# Designing a nanobody against a TfoX/Sxy family protein

The target is a TfoX/Sxy family protein from Xanthomonadaceae, possibly one domain of it.

Target sequence: MSADLIGHLRDLFAPMGTLTARAMFGGHGLYLDGLLVGVFIEDALYLKVDAHTQPDFEAAGCAPYVYGLTDKPLTMSYWSVPEDAMDSPQAMQPWARRAIEAALRKPVKKPAARKPRGRTR

Starting nanobody, numbered sequentially rather than by an antibody scheme: QVQLVETGGGLVQPGGSLRLSCTASGFTFSDSIMNWVRQAPGKGLEWLSRISGRSGSTKYADSVKGRFTISRDNAKNTLYLQMNSLQPDDTAVYFCARENPGEPGPMEESASWGQGTQVTVSS

Predicted complex (target, then binder):
């Protein structure tokens, strides 16, 4: 991911908080003030979506990222954004807000009772 | 117990080639998504390539696409990385990683890791 692109993404999300990127398998995770709100994979941005926000993404013509490995593709809870969302912070804001809300609705695991390396729902 | 052991690193001149191997034990290798990741001196982890367990489908980071080839031999529980056209900025410790299933997260928390093998590209 180029420095110009991460700079652009940082600017787009600036009204909502400080964006950082961390390496993940297949790409980068995008964190807003430490909250994972999206992924950048194959030169495209995908934002966190849940059952509450998915209809808005569908109505805008967005699609989920699908892990294209294997006979059983794994649909992720991360969806593309409308093309114009990349144009300005104002255009990004409604999508970023939905991603933050979906990420915040994610259940928080209790620390003492379960501590697997991965997470289970 | 999951174990991943990388071999095949070393010193190579620019433009050269190396083949890395990763021998796996303690899990069903043929069912696991496997990855190569590197860490250059003073830098964070950089994902390089990914291969599925059964179909053999592959993905590559743009930085290595066309130069590196991931493959696996499920009968030998071994993952490979063929690295061609190596340049000095490919210098790093190279890690084999067994990807945990589930939602995306930091690579450090989302895999079982080998101890790595050093690759140094220098004239």
């Amino acid at each position: 991911m180029s420095a110009d692109l991460i700079g652009h993404l940082r600017d787009l999300f600036a009204p909502m908080g400080t964006l950082t990127a961390r390496a993940m398998f297949g790409g980068h995770g995008l964190y807003l003030d430490g909250l994972l709100v999206g992924v950048f994979i194959e030169d495209a941005l995908y934002l966190k979506v849940d059952a509450h926000t998915q209809p808005d993404f569908e109505a805008a013509g967005c699609a989920p990222y699908v892990y294209g490995l294997t006979d059983k593709p794994l649909t992720m809870s991360y969806w593309s954004v409308p093309e114009d969302a990349m144009d300005s912070p104002q255009a990004m804001q409604p999508w970023a807000r939905r991603a933050i809300e979906a990420a915040l609705r994610k259940p928080v695991k209790k620390p003492a009772a379960r501590k697997p390396r991965g997470r289970t729902r | 117990q999951v174990q991943l052991v990388e071999t095949g690193g070393g010193l190579v001149q620019p433009g050269g080639s190396l083949r890395l191997s990763c021998t796996a034990s303690g899990f069903t290798f043929s069912d696991s998504i496997m990855n190569w990741v590197r860490q250059a001196p003073g830098k964070g982890l950089e994902w390089l390539s990914r291969i599925s367990g059964r179909s053999g489908s592959t993905k590559y980071a743009d930085s290595v696409k066309g130069r590196f080839t991931i493959s696996r031999d499920n009968a030998k529980n071994t993952l490979y990385l063929q690295m061609n056209s190596l340049q000095p900025d490919d210098t790093a410790v190279y890690f084999c990683a067994r990807e945990n299933p589930g939602e995306p997260g930091p690579m450090e928390e989302s895999a079982s890791w080998g101890q790595g093998t050093q690759v140094t590209v220098s004239s």

All structures and binding effects described here are computational predictions, not measurements.

## CDR3 and the neighboring CDR2 loop

True or false: the E99W+G105Y variant binds the target less tightly than the starting nanobody does? True, it is predicted to bind far less tightly.

In the starting CDR3 loop, E99 lies against target F25, while G105 only grazes target M24 and Y31. The variant cannot be placed reliably on the target, so its contacts are unknown. The large aromatic side chains may crowd the interface, or the loop may need a small residue at 105, but neither replacement can be blamed alone. The starting design stays.

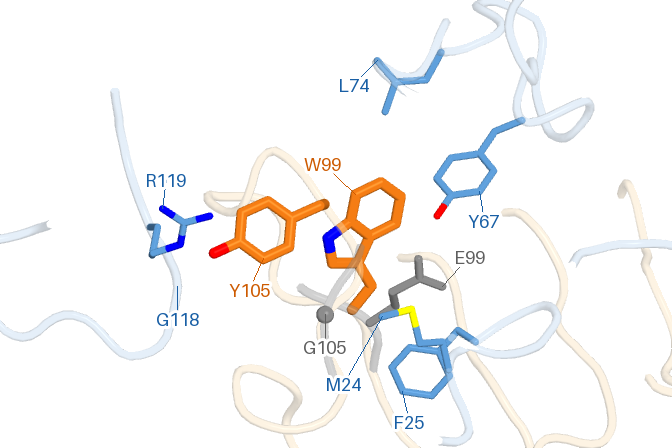
E99W+G105Y is laid onto the earlier design's pose near target M24, F25 and Y67, with old side chains gray, new ones orange and target residues blue. Here and below, any dashes link polar atoms that lie close in one sampled model; the text follows the consensus of the predictions, so the two can differ.

What happens to binding in the S57R+N100Y variant? It is predicted to go up.

In CDR2, S57 rests against target L69. The longer arginine keeps that contact and donates a hydrogen bond to the backbone of target G68. In CDR3, N100 has no lasting partner, and Y100 only brushes target Y67. Elsewhere, binder I33 gains contact with target L69, while binder P104 loses target M76. The hydrogen bond is a plausible source of the gain, though this step does not separate the replacements. Both are carried forward.

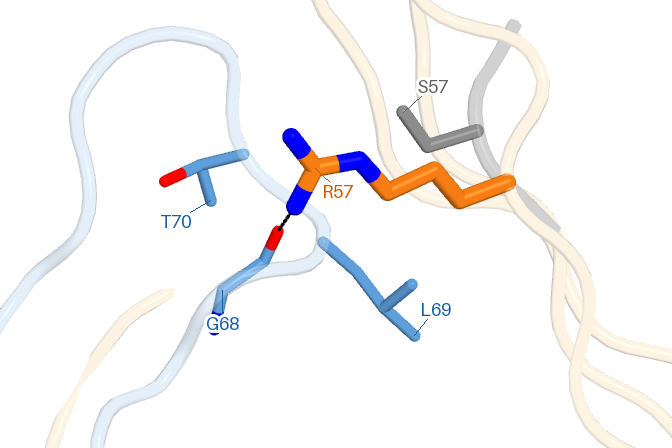
S57R is shown with target G68, L69 and T70.

Is binding lower or higher after R54K+Y100E? Lower, according to the prediction.

R54 in CDR2 lies against target D71 and forms a salt bridge with it. Lysine keeps the positive charge but lacks arginine's broad, forked tip, and hardly reaches that aspartate. E100 gives up the tyrosine's faint contact with target Y67. The binder also loses I33's packing with target L69, S110's packing with target F25, and E103's hydrogen bond to the target S77 backbone. Either replacement could contribute, and both are dropped.

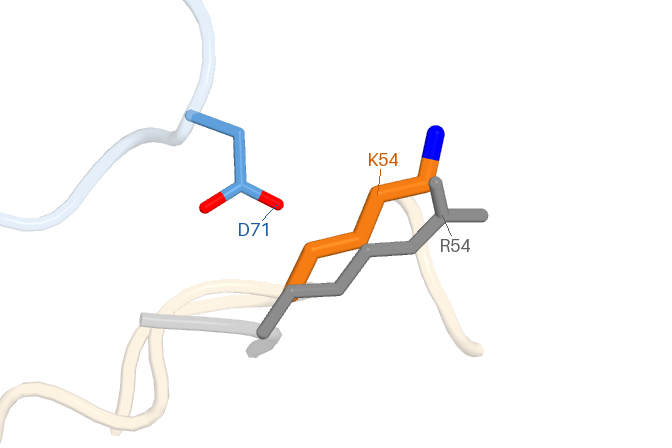
R54K is shown beside target D71.

## The CDR1 and CDR2 face

True or false: R50I makes the nanobody bind less tightly than the best design so far? False, it is predicted to bind more tightly.

This CDR2 position touches target L69 as either arginine or isoleucine. A compact hydrocarbon may sit more comfortably beside that leucine than arginine's bulky charged end. Meanwhile, binder P101 gains contact with target T70, and binder K59 stops packing against target E42. R50I is kept.

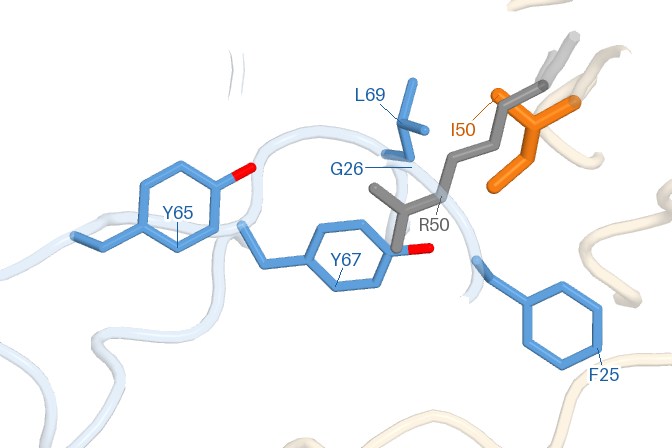
R50I is shown among target F25, G26, Y65, Y67 and L69.

What does K59N do to binding? Modelled binding goes down.

Even without close packing, K59 in CDR2 forms a salt bridge with target E42. Asparagine is shorter and neutral, and finds no stable partner. Losing the charge pair probably explains the decline, and K59 stays.

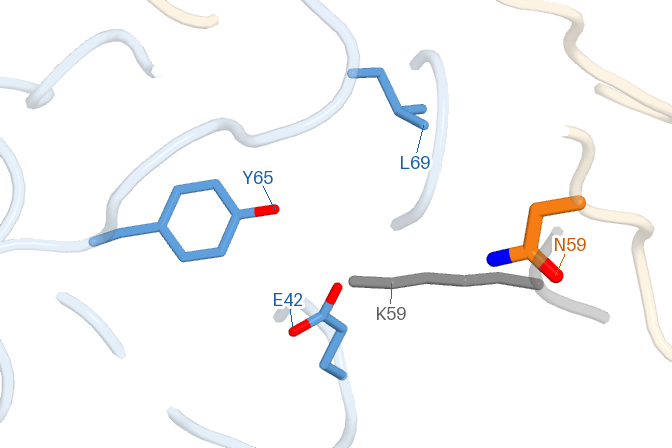
K59N is shown with target E42, Y65 and L69.

Is binding weaker or stronger after I33V? It is computed to be weaker.

I33 in CDR1 nestles against target Y67, L69 and T70. Valine, one carbon smaller, reaches only T70, and binder P101 loses its own contact with that threonine. Isoleucine's extra length appears to help span this patch, so it remains.

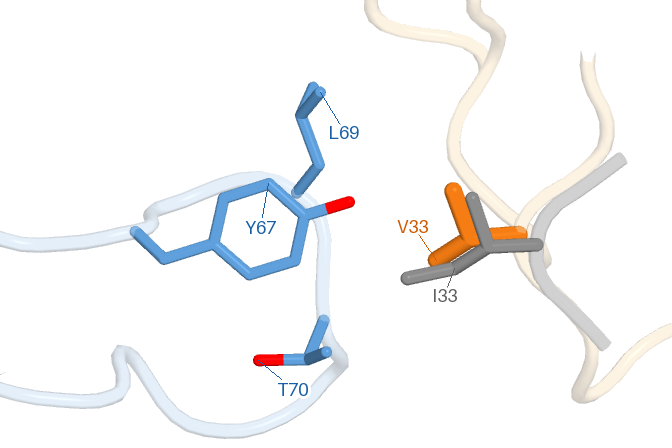
I33V is shown with target Y67, L69 and T70.

## Around target F25 and along CDR3

True or false: the N35D variant binds less tightly than the best design so far? True, its predicted binding is weaker.

Both asparagine and aspartate at this CDR1 position lie against target F25, though binder P101 again loses target T70. The side chains have nearly the same shape, which points to charge as the likely problem: a carboxylate is costly to shield from water beside a nonpolar ring. N35 is retained.

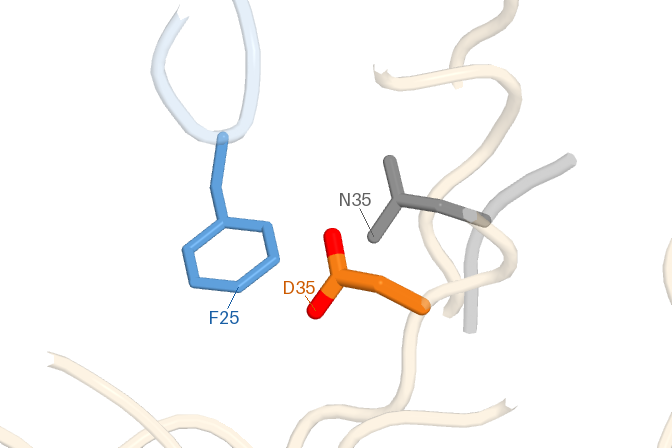
N35D is shown beside target F25.

What happens to binding with M107T? It is expected to fall sharply.

M107 in CDR3 stretches along target A23, M24 and F25. With threonine there, no dependable bound arrangement emerges. A short, branched, polar side chain is probably a poor substitute for flexible methionine on this nonpolar stretch. The replacement is discarded.

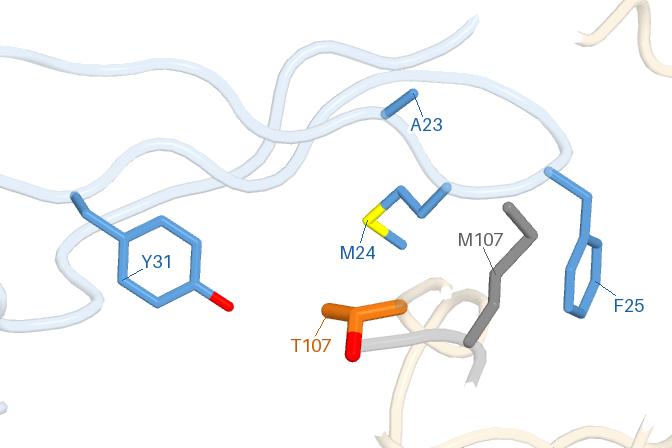
M107T is shown with target A23, M24, F25 and Y31.

Is binding lower or higher after P101L+P104A? Much lower, in the prediction.

Both prolines belong to CDR3. Leucine at 101 preserves the contact with target T70. P104 fits against target M24, V39 and Y78, whereas alanine reaches only Y78. Binder E103 also loses its hydrogen bonds to target S77, although binder R57 gains one to the target T70 backbone. Proline restricts backbone motion, so these replacements may loosen the loop as well as remove packing. Their shares of the loss are unknown, and neither is kept.

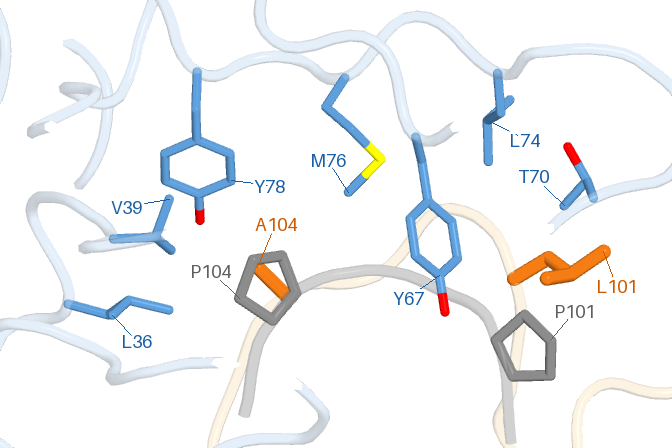
P101L+P104A is shown with target residues including V39, T70, M76 and Y78.

True or false: S52A+G105A weakens binding relative to the best design so far? False, predicted binding becomes tighter.

In CDR2, position 52 touches target L69 before and after. In CDR3, G105 skims target M24 and Y31, and A105 skims only M24. These contacts do not explain the gain. Removing a hydroxyl beside leucine could help, as could stiffening the loop by replacing glycine. The pair is carried forward together.

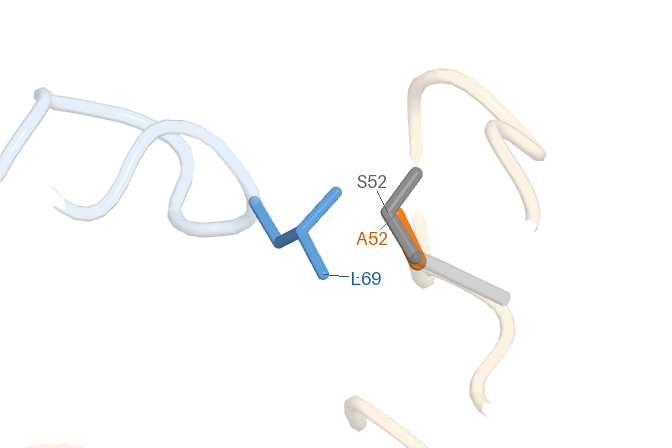
S52A is shown beside target L69.

How does binding respond to R54N+M107Y? It is predicted to drop a long way.

At binder position 54, the salt bridge to target D71 gives way to a hydrogen bond and packing from neutral asparagine. Tyrosine at 107 touches target A23, M24 and F25, just as methionine does. The lost charge attraction may matter, or the rigid ring may fit less well despite having the same neighbors. This step cannot tell which, and both replacements are dropped.

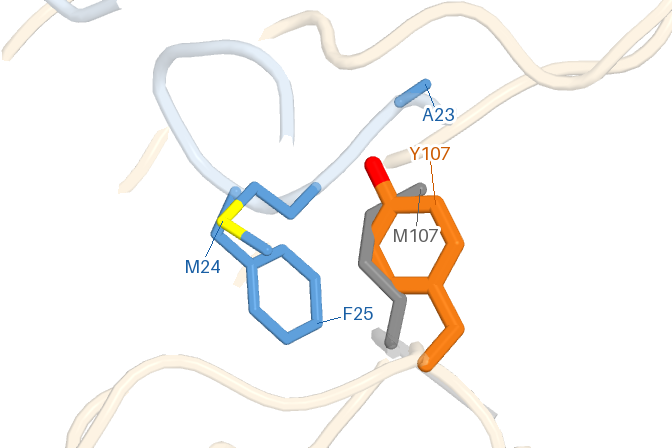
M107Y is shown with target A23, M24 and F25.

Is binding lower or higher after M107I? The computed binding is lower.

Isoleucine keeps the contacts with target A23, M24 and F25, and its backbone forms a hydrogen bond with that of A23. However, W113 in the binder's framework loses contact with target F25. Isoleucine costs less than threonine did, perhaps because it remains nonpolar, but branching near the backbone may still disturb the packing around that ring. Methionine stays.

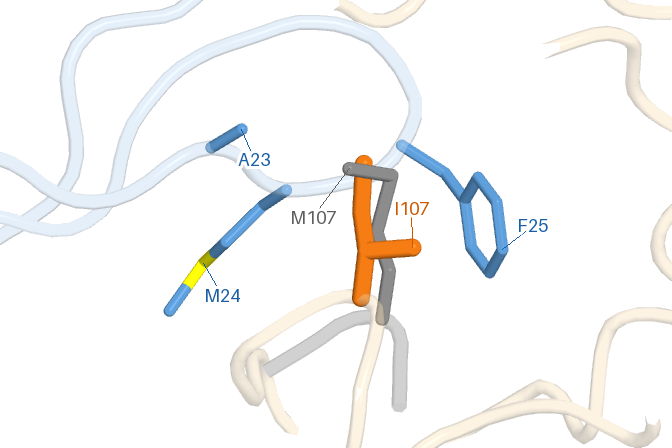
M107I is shown alongside target A23, M24 and F25.

True or false: the E103M+M107G variant binds less tightly than the best design so far? True, and the predicted loss is large.

E103 in CDR3 forms a salt bridge with target K48, rests against target M76, and hydrogen-bonds to the backbone and side chain of target S77. Methionine cannot reproduce that polar network, and glycine at 107 has no side chain to lay along target A23, M24 and F25. The variant has no trustworthy placement, so these explanations are inferences, and either replacement could dominate. Neither is kept.

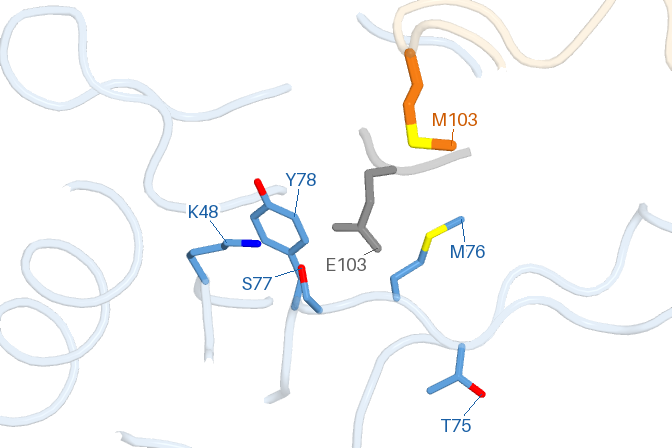
E103M is laid onto the earlier design's pose near target K48, M76, S77 and Y78.

## The patches around target Y67 and Y78

What happens to binding in the I50K variant? It is expected to rise.

Binder I50 touches target L69. Lysine keeps that contact, extends to target F25 and forms a hydrogen bond with target Y67. Its slender hydrocarbon stem suits nonpolar neighbors, while its amino tip suits a tyrosine hydroxyl. Since arginine earlier fared worse than isoleucine here, shape and reach probably matter more than positive charge alone. K50 is carried forward.

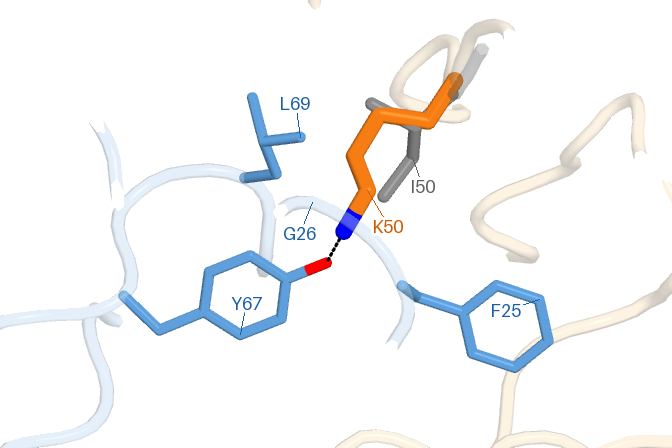
I50K is shown with target F25, G26, Y67 and L69.

Is binding weaker or stronger after P104L? Far weaker, as modelled.

Leucine keeps proline's contacts with target M24, V39 and Y78 and adds M76. New hydrogen bonds also join binder K50 to the target F25 backbone, and the binder M107 backbone to that of target A23. Yet binder E103 loses its salt bridge to target K48, its packing with target M76 and its bond to the target S77 backbone. E103 also suffered in the variant containing P104A, which suggests that proline holds its neighbor in position. P104 stays.

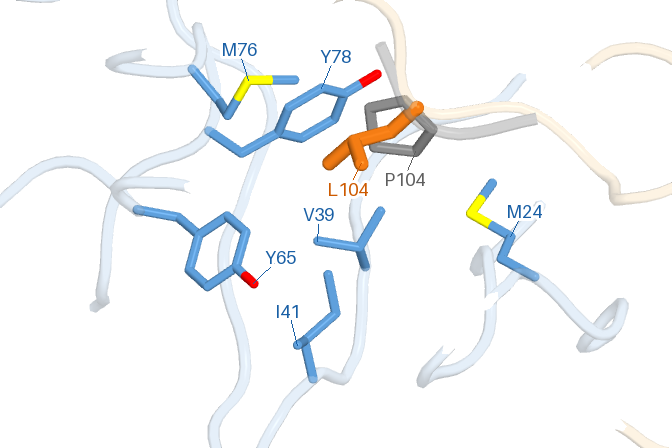
P104L is shown with target residues including M24, V39, M76 and Y78.

True or false: I33F gives looser binding than the best design so far? True, predicted binding is much looser.

Where binder I33 spans target Y67, L69 and T70, phenylalanine touches only Y67. Binder K50 loses its packing with target F25 and its hydrogen bond to target Y67, and binder A52 parts from target L69. The ring seems too bulky for a site where valine seemed too small. I33 is retained.

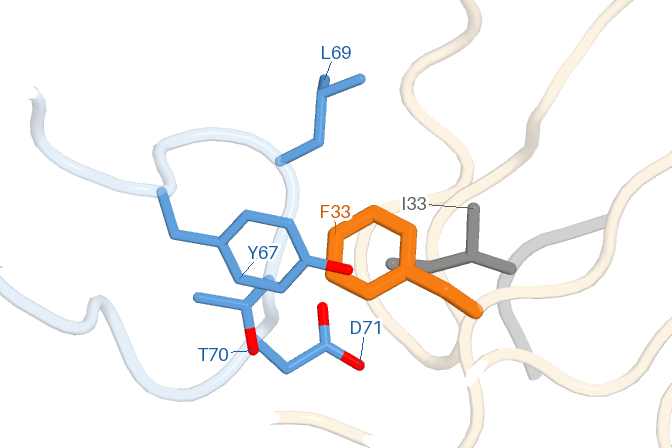
I33F is shown with target Y67, L69, T70 and D71.

## The interface as a whole

The best design overall carries R50K+S52A+S57R+N100Y+G105A. Its interface is modelled with confidence, and it is predicted to bind far better than the starting nanobody.

Final sequence: QVQLVETGGGLVQPGGSLRLSCTASGFTFSDSIMNWVRQAPGKGLEWLSKIAGRSGRTKYADSVKGRFTISRDNAKNTLYLQMNSLQPDDTAVYFCAREYPGEPAPMEESASWGQGTQVTVSS

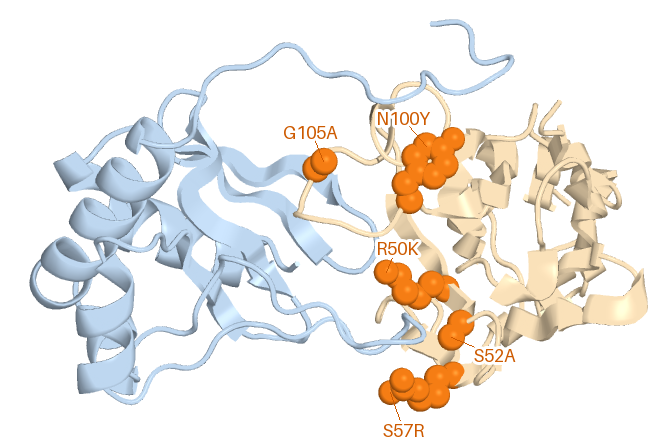
The final complex shows the target in pale blue and the binder in pale orange, with side chains that differ from the start as orange spheres.

The predictions favor a binder that surrounds target F25, here with N35, V37, W47, K50, A97, E99, M107, A111 and W113. Neutral asparagine is preferred to aspartate at 35, and long, unbranched methionine to threonine or isoleucine at 107. Against target Y67, L69 and T70, they favor a medium-sized aliphatic residue at binder position 33, namely isoleucine, and a lysine at 50 that can both pack and hydrogen-bond. Binder R57 with Y100, and A52 with A105, are supported only as pairs.

The favored design also matches charges: binder E103 with target K48, binder K59 with target E42, and binder R54 with target D71. Binder E108 pairs with target R22 as well, though no step tests it. Binder P104 appears to fill the patch at target M24, V39 and Y78 while keeping E103 in place.

The predictions argue against removing the tested charge pairs, adding an acid at binder position 35, resizing 33, replacing P104 or M107, or putting large aromatics at 99 and 105 together. Extra contact at one position is unlikely to pay if it pulls a well-placed neighbor away from its partners.